# Swap by swap: a minibinder for a DUF523 domain-containing protein

The target was a DUF523 domain-containing protein.

Target sequence: MPGRAEGGKPQPRLSQDDSALTHTTPKILISACLLGQPVRYDGKGKPLSHPAIDRWRQEGRLVTICPEMAGGMPVPRPPAEIENGASGLDVLEGRARVLEVAGGDVTAQFIAGAERALAFARANGCTYALLIDGSPSCGSVAIYDGSFFGLKHPGNGVTAALFEKAGIAVFSPADIDRLAALTS

Starting binder: DEEELDDEEMEEMKKIYELYVRLLKLLRKAKDAGDKEAAAKYQRELEDNGFGKNAWLMFPGYQAYIYQ

Predicted complex (target, then binder):
Amino acid sequence: MPGRAEGGKPQPRLSQDDSALTHTTPKILISACLLGQPVRYDGKGKPLSHPAIDRWRQEGRLVTICPEMAGGMPVPRPPAEIENGASGLDVLEGRARVLEVAGGDVTAQFIAGAERALAFARANGCTYALLIDGSPSCGSVAIYDGSFFGLKHPGNGVTAALFEKAGIAVFSPADIDRLAALTS
Amino acid sequence: DEEELDDEEMEEMKKIYELYVRLLKLLRKAKDAGDKEAAAKYQRELEDNGFGKNAWLMFPGYQAYIYQ
């Protein structure tokens, strides 16, 4: 009696590629300036001192990038803001530009940098990002409103918006304790 | 070697910066509208006030205040 209902129970998939890639410790993509790299528009870093950063470094969890430089922006560079109180999603969808104070349109560079940062995050298994706030690329709580007068509004920069759309949870330095708890 | 702007110096820097940004916004608006005559006017006003292509470097203390 042949008992070969070949599909009586679905057989486990035997692809070695899935088995080889199924387990990783989640990594955190971090803005390079938060580790002290001199990549901000003025050529400075903005190093963040916190025990969780030391722990993540020791555990090999940190993946470092500056999305603005990945998009081809130099250091130093004129400050840039997303125009007209818009946010990063508006930029990604073609409704707003990223403009430098000196008049340059750097929308293409910011989009390319965000896309390269996402590709880098995916290639390294990042499920979280810790990104500097305020930046027209990395900001995730408040960003400058395009006035160039120091005024902020709630919103995401271009990279932060792309990451959220892609399912990478973005944290600012103000939320580092929450990220530390999630990654303990 | 660290020189911090006092309140009077910061206020003066703010006034110069605001003129710079205002002229650049007017130039941008003229360019977006295709108004070449207005764009040439605002480009001349930038030059007449000493705002060359590297003028954004003239405001390091004030920009540090803004972008902190």

All structures and binding effects described here come from computation, not experiment.

## The first helix beside target Ala102

The first design swapped binder leucine 24 to glutamine and leucine 57 to lysine. Leu24, in the first helix, had rested against target Ala102; Leu57, in the third, had no steady target contact. Predicted affinity rose greatly over the start, and this design became the baseline. Gln24 kept the packing and added a hydrogen bond to Ala102's backbone, while binder Arg28 and Trp56 reached target Leu99 and Ala102, respectively. An amide plausibly suits this loop's backbone, though Lys57 may also have contributed.

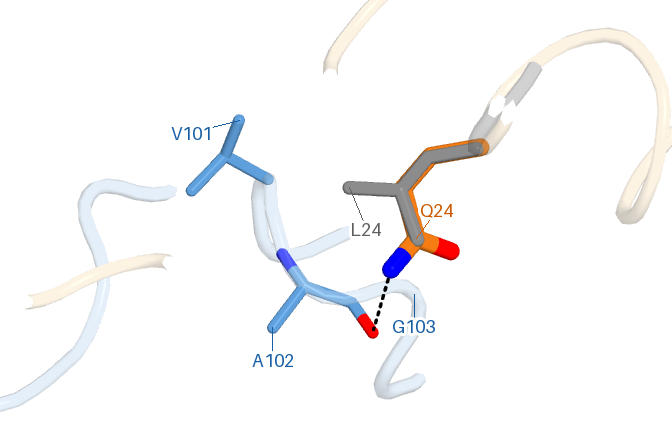
Leucine 24 to glutamine, with the old side chain gray, the new one orange, and target Val101, Ala102 and Gly103 blue. In every panel, a dashed line is a polar contact in that particular model; the text counts only contacts that most of the models share.

Next came glutamine 24 to lysine and, in the third helix, alanine 64 to proline. Gln24 had bonded to target Ala102, and Ala64 had grazed target Tyr41. The pair was predicted to leave the binder holding less tightly, and was dropped. Lys24 preserved glutamine's contacts, so suspicion fell on Pro64, which lost touch with the target and may have strained its helix.

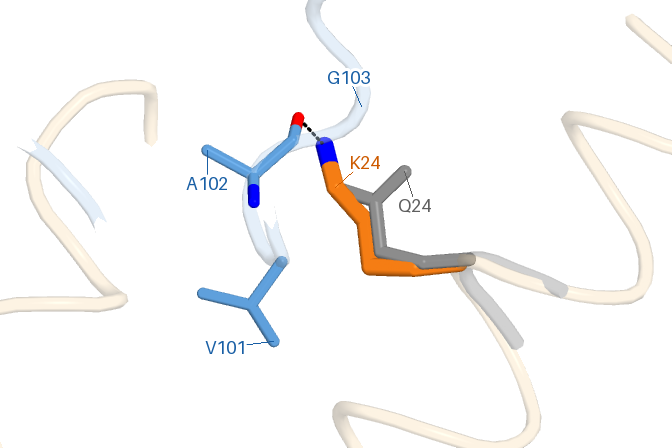
Glutamine 24 to lysine, beside target Val101, Ala102 and Gly103.

## The binder's tail and the helices around it

Tryptophan 56 to tyrosine was paired with tyrosine 67 to methionine. Trp56, in the third helix, had covered target Pro76, Arg77, Pro78 and Ala102. Tyr67, in the tail loop, had nestled against target Tyr41, Pro79, Glu81 and Tyr144, hydrogen-bonding to Glu81 and, through its backbone, to Arg40. Predicted binding went down sharply, and the baseline stood. Tyr56 retained only target Arg77 and Pro78, and Met67 only Tyr144, suggesting that the smaller side chains covered too little surface.

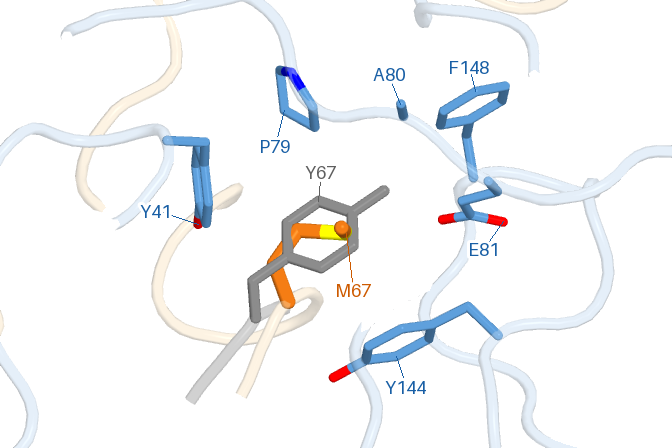
Tyrosine 67 to methionine, among target Tyr41, Pro79, Glu81 and Tyr144.

Another design combined tyrosine 20 to phenylalanine, valine 21 to isoleucine and tyrosine 67 to phenylalanine. On the first helix, Tyr20 had touched target Val101, and Val21 target Phe148 and Phe149; Tyr67 had bonded to target Glu81. With these swaps, affinity was expected to decrease, so none was kept. Both helix positions held their contacts. Phe67, lacking a hydroxyl, lost the Glu81 bond along with target Arg40 and Tyr41, making it the likeliest cause.

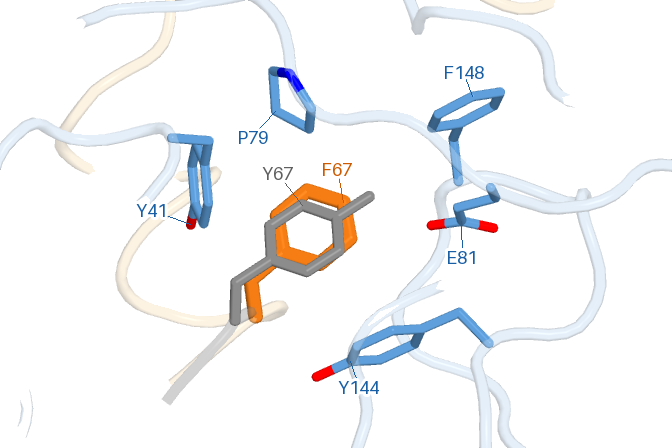
Tyrosine 67 to phenylalanine, among target Tyr41, Pro79, Glu81 and Tyr144.

Tyrosine 17 to tryptophan came with tyrosine 67 to alanine. Tyr17, in the first helix, had lain against target Phe148 and Phe149, bonding to Phe148's backbone; Tyr67 had occupied the patch around target Glu81. This variant was predicted to bind worse and was set aside. Trp17 kept the backbone bond, but Ala67 made no lasting contact, and the binder shifted, bringing its Phe59 onto target Tyr41 and Pro79. A methyl group was presumably too small to anchor the tail.

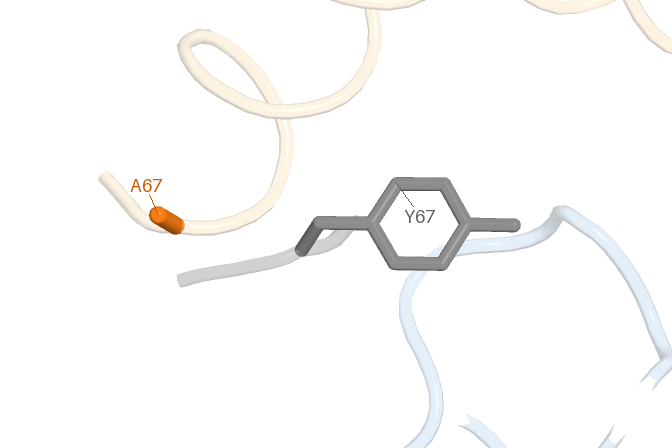
Tyrosine 67 to alanine, with the old binder laid onto the new pose.

The next swaps were glutamate 18 to valine, aspartate 32 to leucine and tyrosine 67 to phenylalanine. On the first helix, Glu18 had touched target Phe149 and Asp32 had formed a salt bridge with target Arg97; Tyr67 had bonded to target Glu81. Modelled affinity fell far below the baseline, which was retained. Val18 still met Phe149, but the salt bridge vanished, the binder shifted, and Phe67 touched only target Phe149. Removing polar anchors from helix and tail together may explain the large drop.

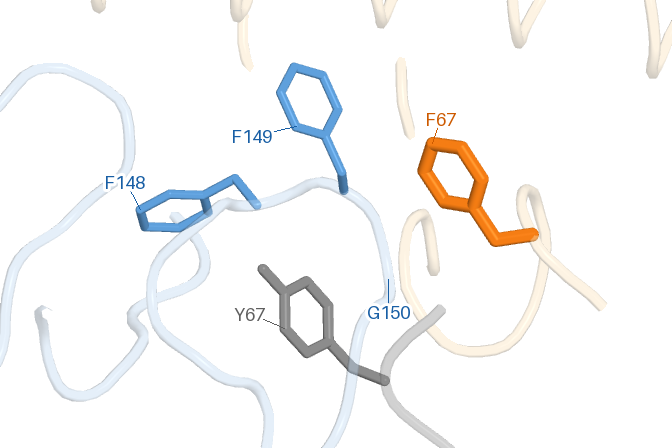
Tyrosine 67 to phenylalanine near target Phe148, Phe149 and Gly150, with the old binder laid onto the new pose.

Arginine 28 to glutamate accompanied tyrosine 67 to tryptophan. Arg28, in the first helix, had leaned on target Leu99 and bonded to Gly103's backbone, despite the nearby positive charge of target Arg97. Tyr67 had sat against target Tyr41 and Glu81. These swaps were predicted to leave binding much weaker, and were discarded. The binder could not be placed reliably on the target, so no contacts could explain the loss.

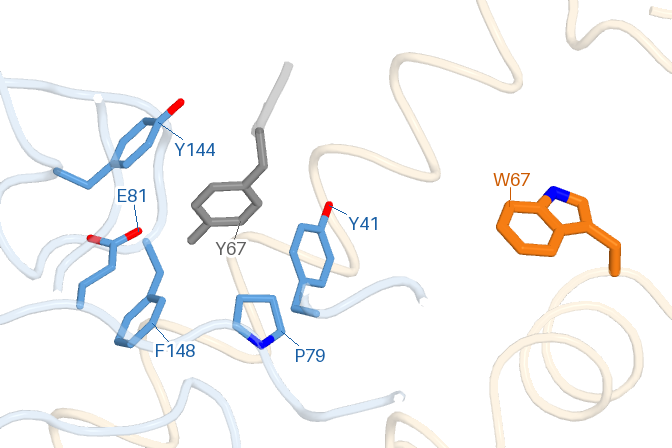
Tyrosine 67 to tryptophan, laid onto the earlier pose beside target Tyr41, Pro79, Glu81 and Tyr144.

Tryptophan 56 to isoleucine and tyrosine 67 to histidine again altered the residues facing target Pro76 to Pro78 and target Glu81. Computed binding went down steeply, leaving the baseline in place. His67 still hydrogen-bonded to Glu81, though it missed target Tyr41, while Ile56 merely brushed target Val101. Broad aromatic rings stack well on prolines, so losing tryptophan may have been costly, although neither swap was tested alone.

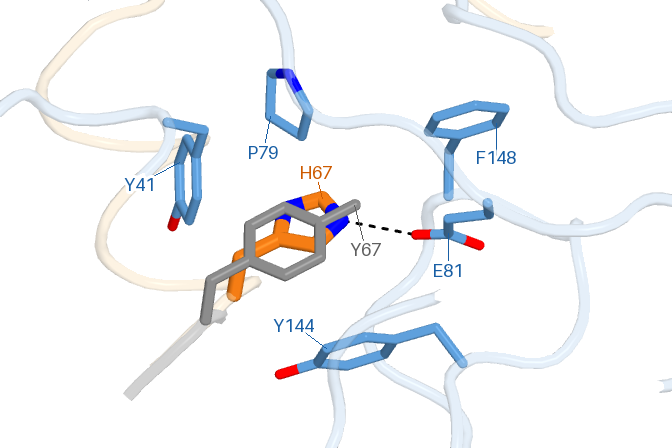
Tyrosine 67 to histidine, among target Tyr41, Pro79, Glu81 and Tyr144.

## The third helix near target Tyr41 and Pro79

The following design swapped glutamate 18 to threonine, asparagine 54 to aspartate and glutamine 63 to phenylalanine. Glu18 had touched target Phe149, and Asn54, in a loop, had no steady partner. Gln63, in the third helix, had met target Pro79 and made a backbone hydrogen bond to target Tyr41. With these changes, affinity was predicted to increase, and all three entered the baseline. Phe63 gave up the bond but lay against both Tyr41 and Pro79; Thr18 kept Phe149, and Asp54 remained unengaged. Binder Tyr17 and Ile66 also reached target Val101 and Phe149, respectively. Added nonpolar packing may have helped, but no single swap could be credited.

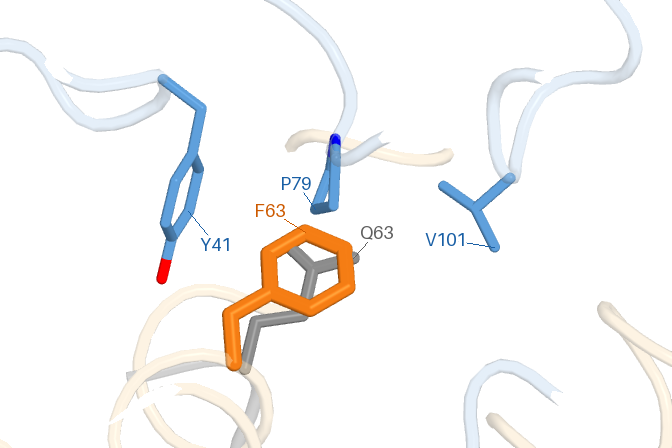
Glutamine 63 to phenylalanine, beside target Tyr41, Pro79 and Val101.

Proline 60 to arginine and glycine 61 to leucine changed third-helix residues with no lasting target contact. The variant was predicted to bind better, and became the baseline. Neither new residue engaged the target, and binder Tyr67 lost its bond to target Arg40, so contacts did not explain the gain. Arginine and leucine favor helices more than proline and glycine do, and may have steadied this one.

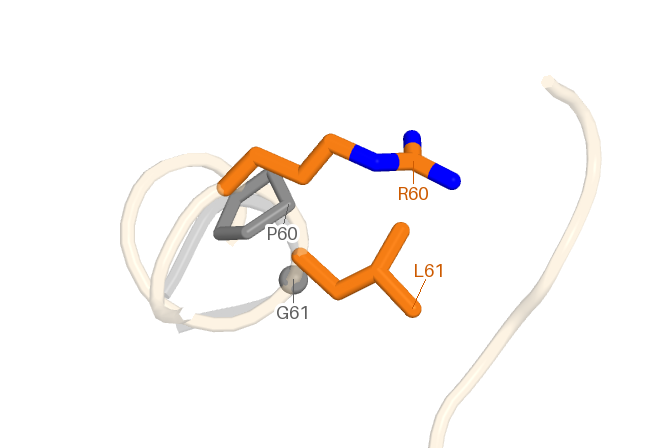
Proline 60 to arginine and glycine 61 to leucine on the binder.

Lysine 14 to glutamate and leucine 27 to histidine joined phenylalanine 63 to leucine. The first two positions, on the first helix, had no steady target partners; Phe63 had touched target Tyr41, Pro79 and Val101. Predicted affinity roughly matched the baseline, which stayed. Glu14 and His27 remained unengaged. Leu63 lost Val101 but kept the other packing and restored the backbone bond to Tyr41, perhaps an even trade.

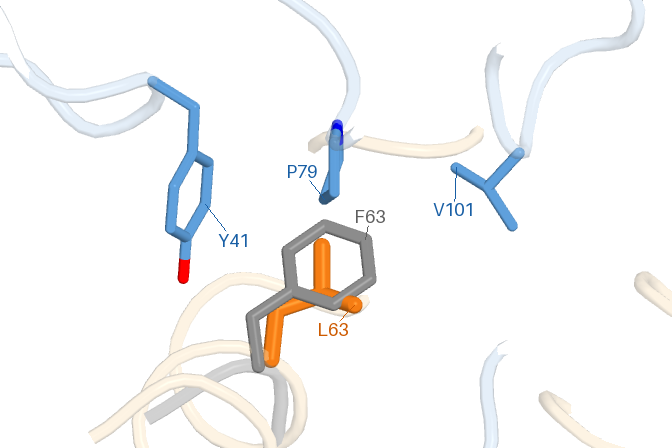
Phenylalanine 63 to leucine, beside target Tyr41, Pro79 and Val101.

Glutamine 24 to lysine was then paired with phenylalanine 63 to leucine, changing the residues against target Ala102 and target Tyr41, Pro79 and Val101. The binder was expected to hold about as tightly, and the baseline was unchanged. Lys24 reproduced glutamine's contacts, and Leu63 again bonded to Tyr41. This tolerance of lysine suggested that Pro64 had caused the second design's decline.

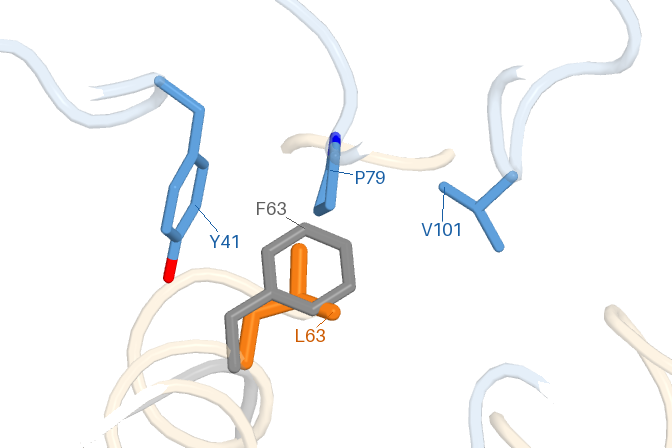
Phenylalanine 63 to leucine, with target Tyr41, Pro79 and Val101 nearby.

## Along the target's loops

Lysine 25 to glutamine came with isoleucine 66 to methionine. Lys25, in the first helix, had rested on target Ser147 and bonded to the backbones of Gly146 and Ser147. Ile66, in the third, had skimmed target Tyr144 and Phe148 to Gly150. Predicted binding stayed about level, and neither swap was adopted. Gln25 kept only the Ser147 bond, while flexible Met66 settled against Phe148, Phe149 and Gly150, possibly offsetting that loss.

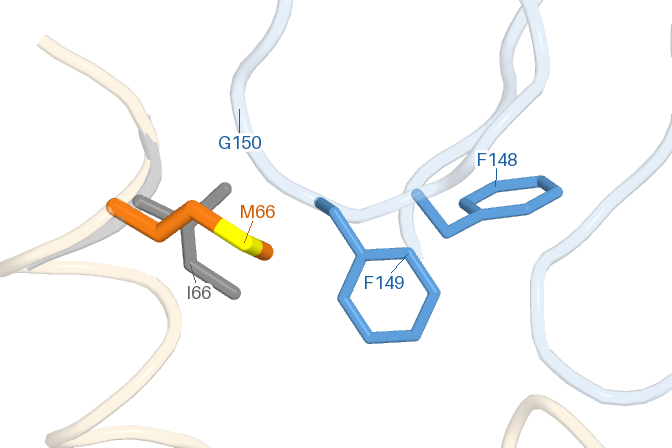
Isoleucine 66 to methionine, beside target Phe148, Phe149 and Gly150.

Glutamine 24 to serine and lysine 25 to isoleucine replaced residues bonded to the target backbone at Ala102, Gly146 and Ser147. With this pair, affinity was expected to decrease, and the baseline held. Ser24 only grazed target Val101 and Ala102, and Ile25 made no steady contact. Serine was probably too short to reach, and isoleucine's side chain cannot donate a hydrogen bond.

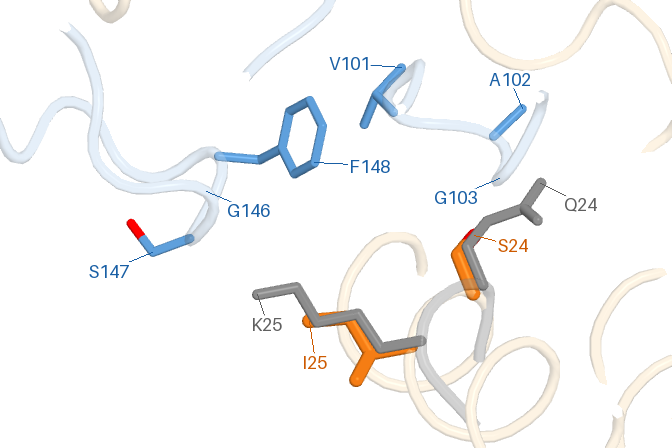
Glutamine 24 to serine and lysine 25 to isoleucine, near target Ala102, Gly146 and Ser147.

Aspartate 7 to proline accompanied phenylalanine 63 to histidine. Asp7, early in the first helix, had no steady partner, whereas Phe63 had met target Tyr41, Pro79 and Val101. The variant was predicted to bind about equally and was not carried forward. Pro7 stayed clear of the target, His63 touched only Pro79, and binder Ile66 gained target Phe149. Position 63 apparently did not require phenylalanine.

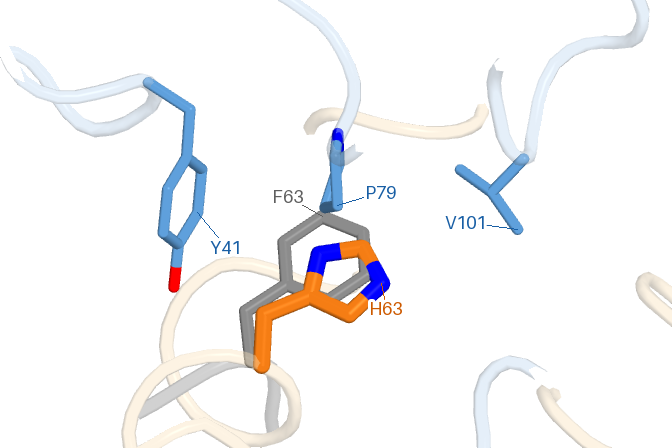
Phenylalanine 63 to histidine, beside target Tyr41, Pro79 and Val101.

Threonine 18 to lysine was combined with phenylalanine 63 to leucine. Thr18 had touched target Phe149, and Phe63 the patch around target Pro79. Computed affinity was close to that of the baseline, which remained. Leu63 again bonded to target Tyr41, and Lys18 still lay against Phe149. Glutamate, valine and threonine had done so too, suggesting that this contact depended little on charge.

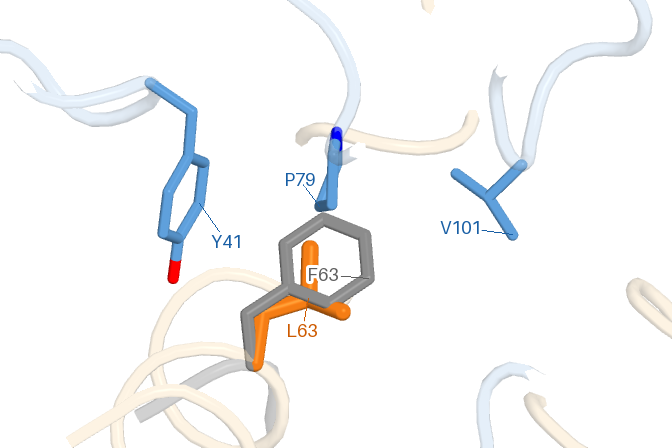
Phenylalanine 63 to leucine, shown with target Tyr41, Pro79 and Val101.

## The whole interface

The best design, predicted to bind far better than the start, carried leucine 24 to glutamine, leucine 57 to lysine, glutamate 18 to threonine, asparagine 54 to aspartate, glutamine 63 to phenylalanine, proline 60 to arginine and glycine 61 to leucine.

Final binder: DEEELDDEEMEEMKKIYTLYVRLQKLLRKAKDAGDKEAAAKYQRELEDNGFGKDAWKMFRLYFAYIYQ

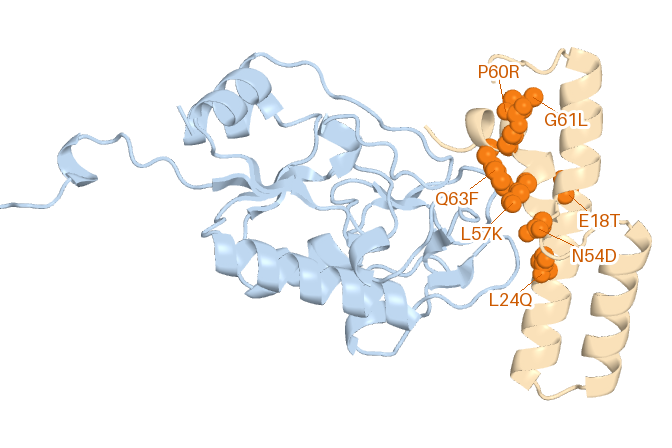
The final complex, with the target pale blue, the binder pale orange, and side chains that differ from the start as orange spheres.

The predictions favored a binder with Trp56 across target Pro76 to Pro78, and Tyr67 offering both a ring and a hydroxyl near target Glu81. Every replacement of either fared worse, though always alongside other swaps. On the first helix, they favored long hydrogen-bond donors, glutamine or lysine, at 24 and 25 to reach the target's backbone. They also supported keeping binder Tyr17 and Val21 against target Phe148 and Phe149, binder Arg28 bonded to target Gly103, and binder Asp32 paired with target Arg97.

Binder position 18 was permissive, and 63 accepted phenylalanine, leucine or histidine. The changes to avoid appeared to be short or nonpolar side chains at 24 and 25, loss of the salt bridge, and proline or glycine in the third helix, even where it did not touch the target.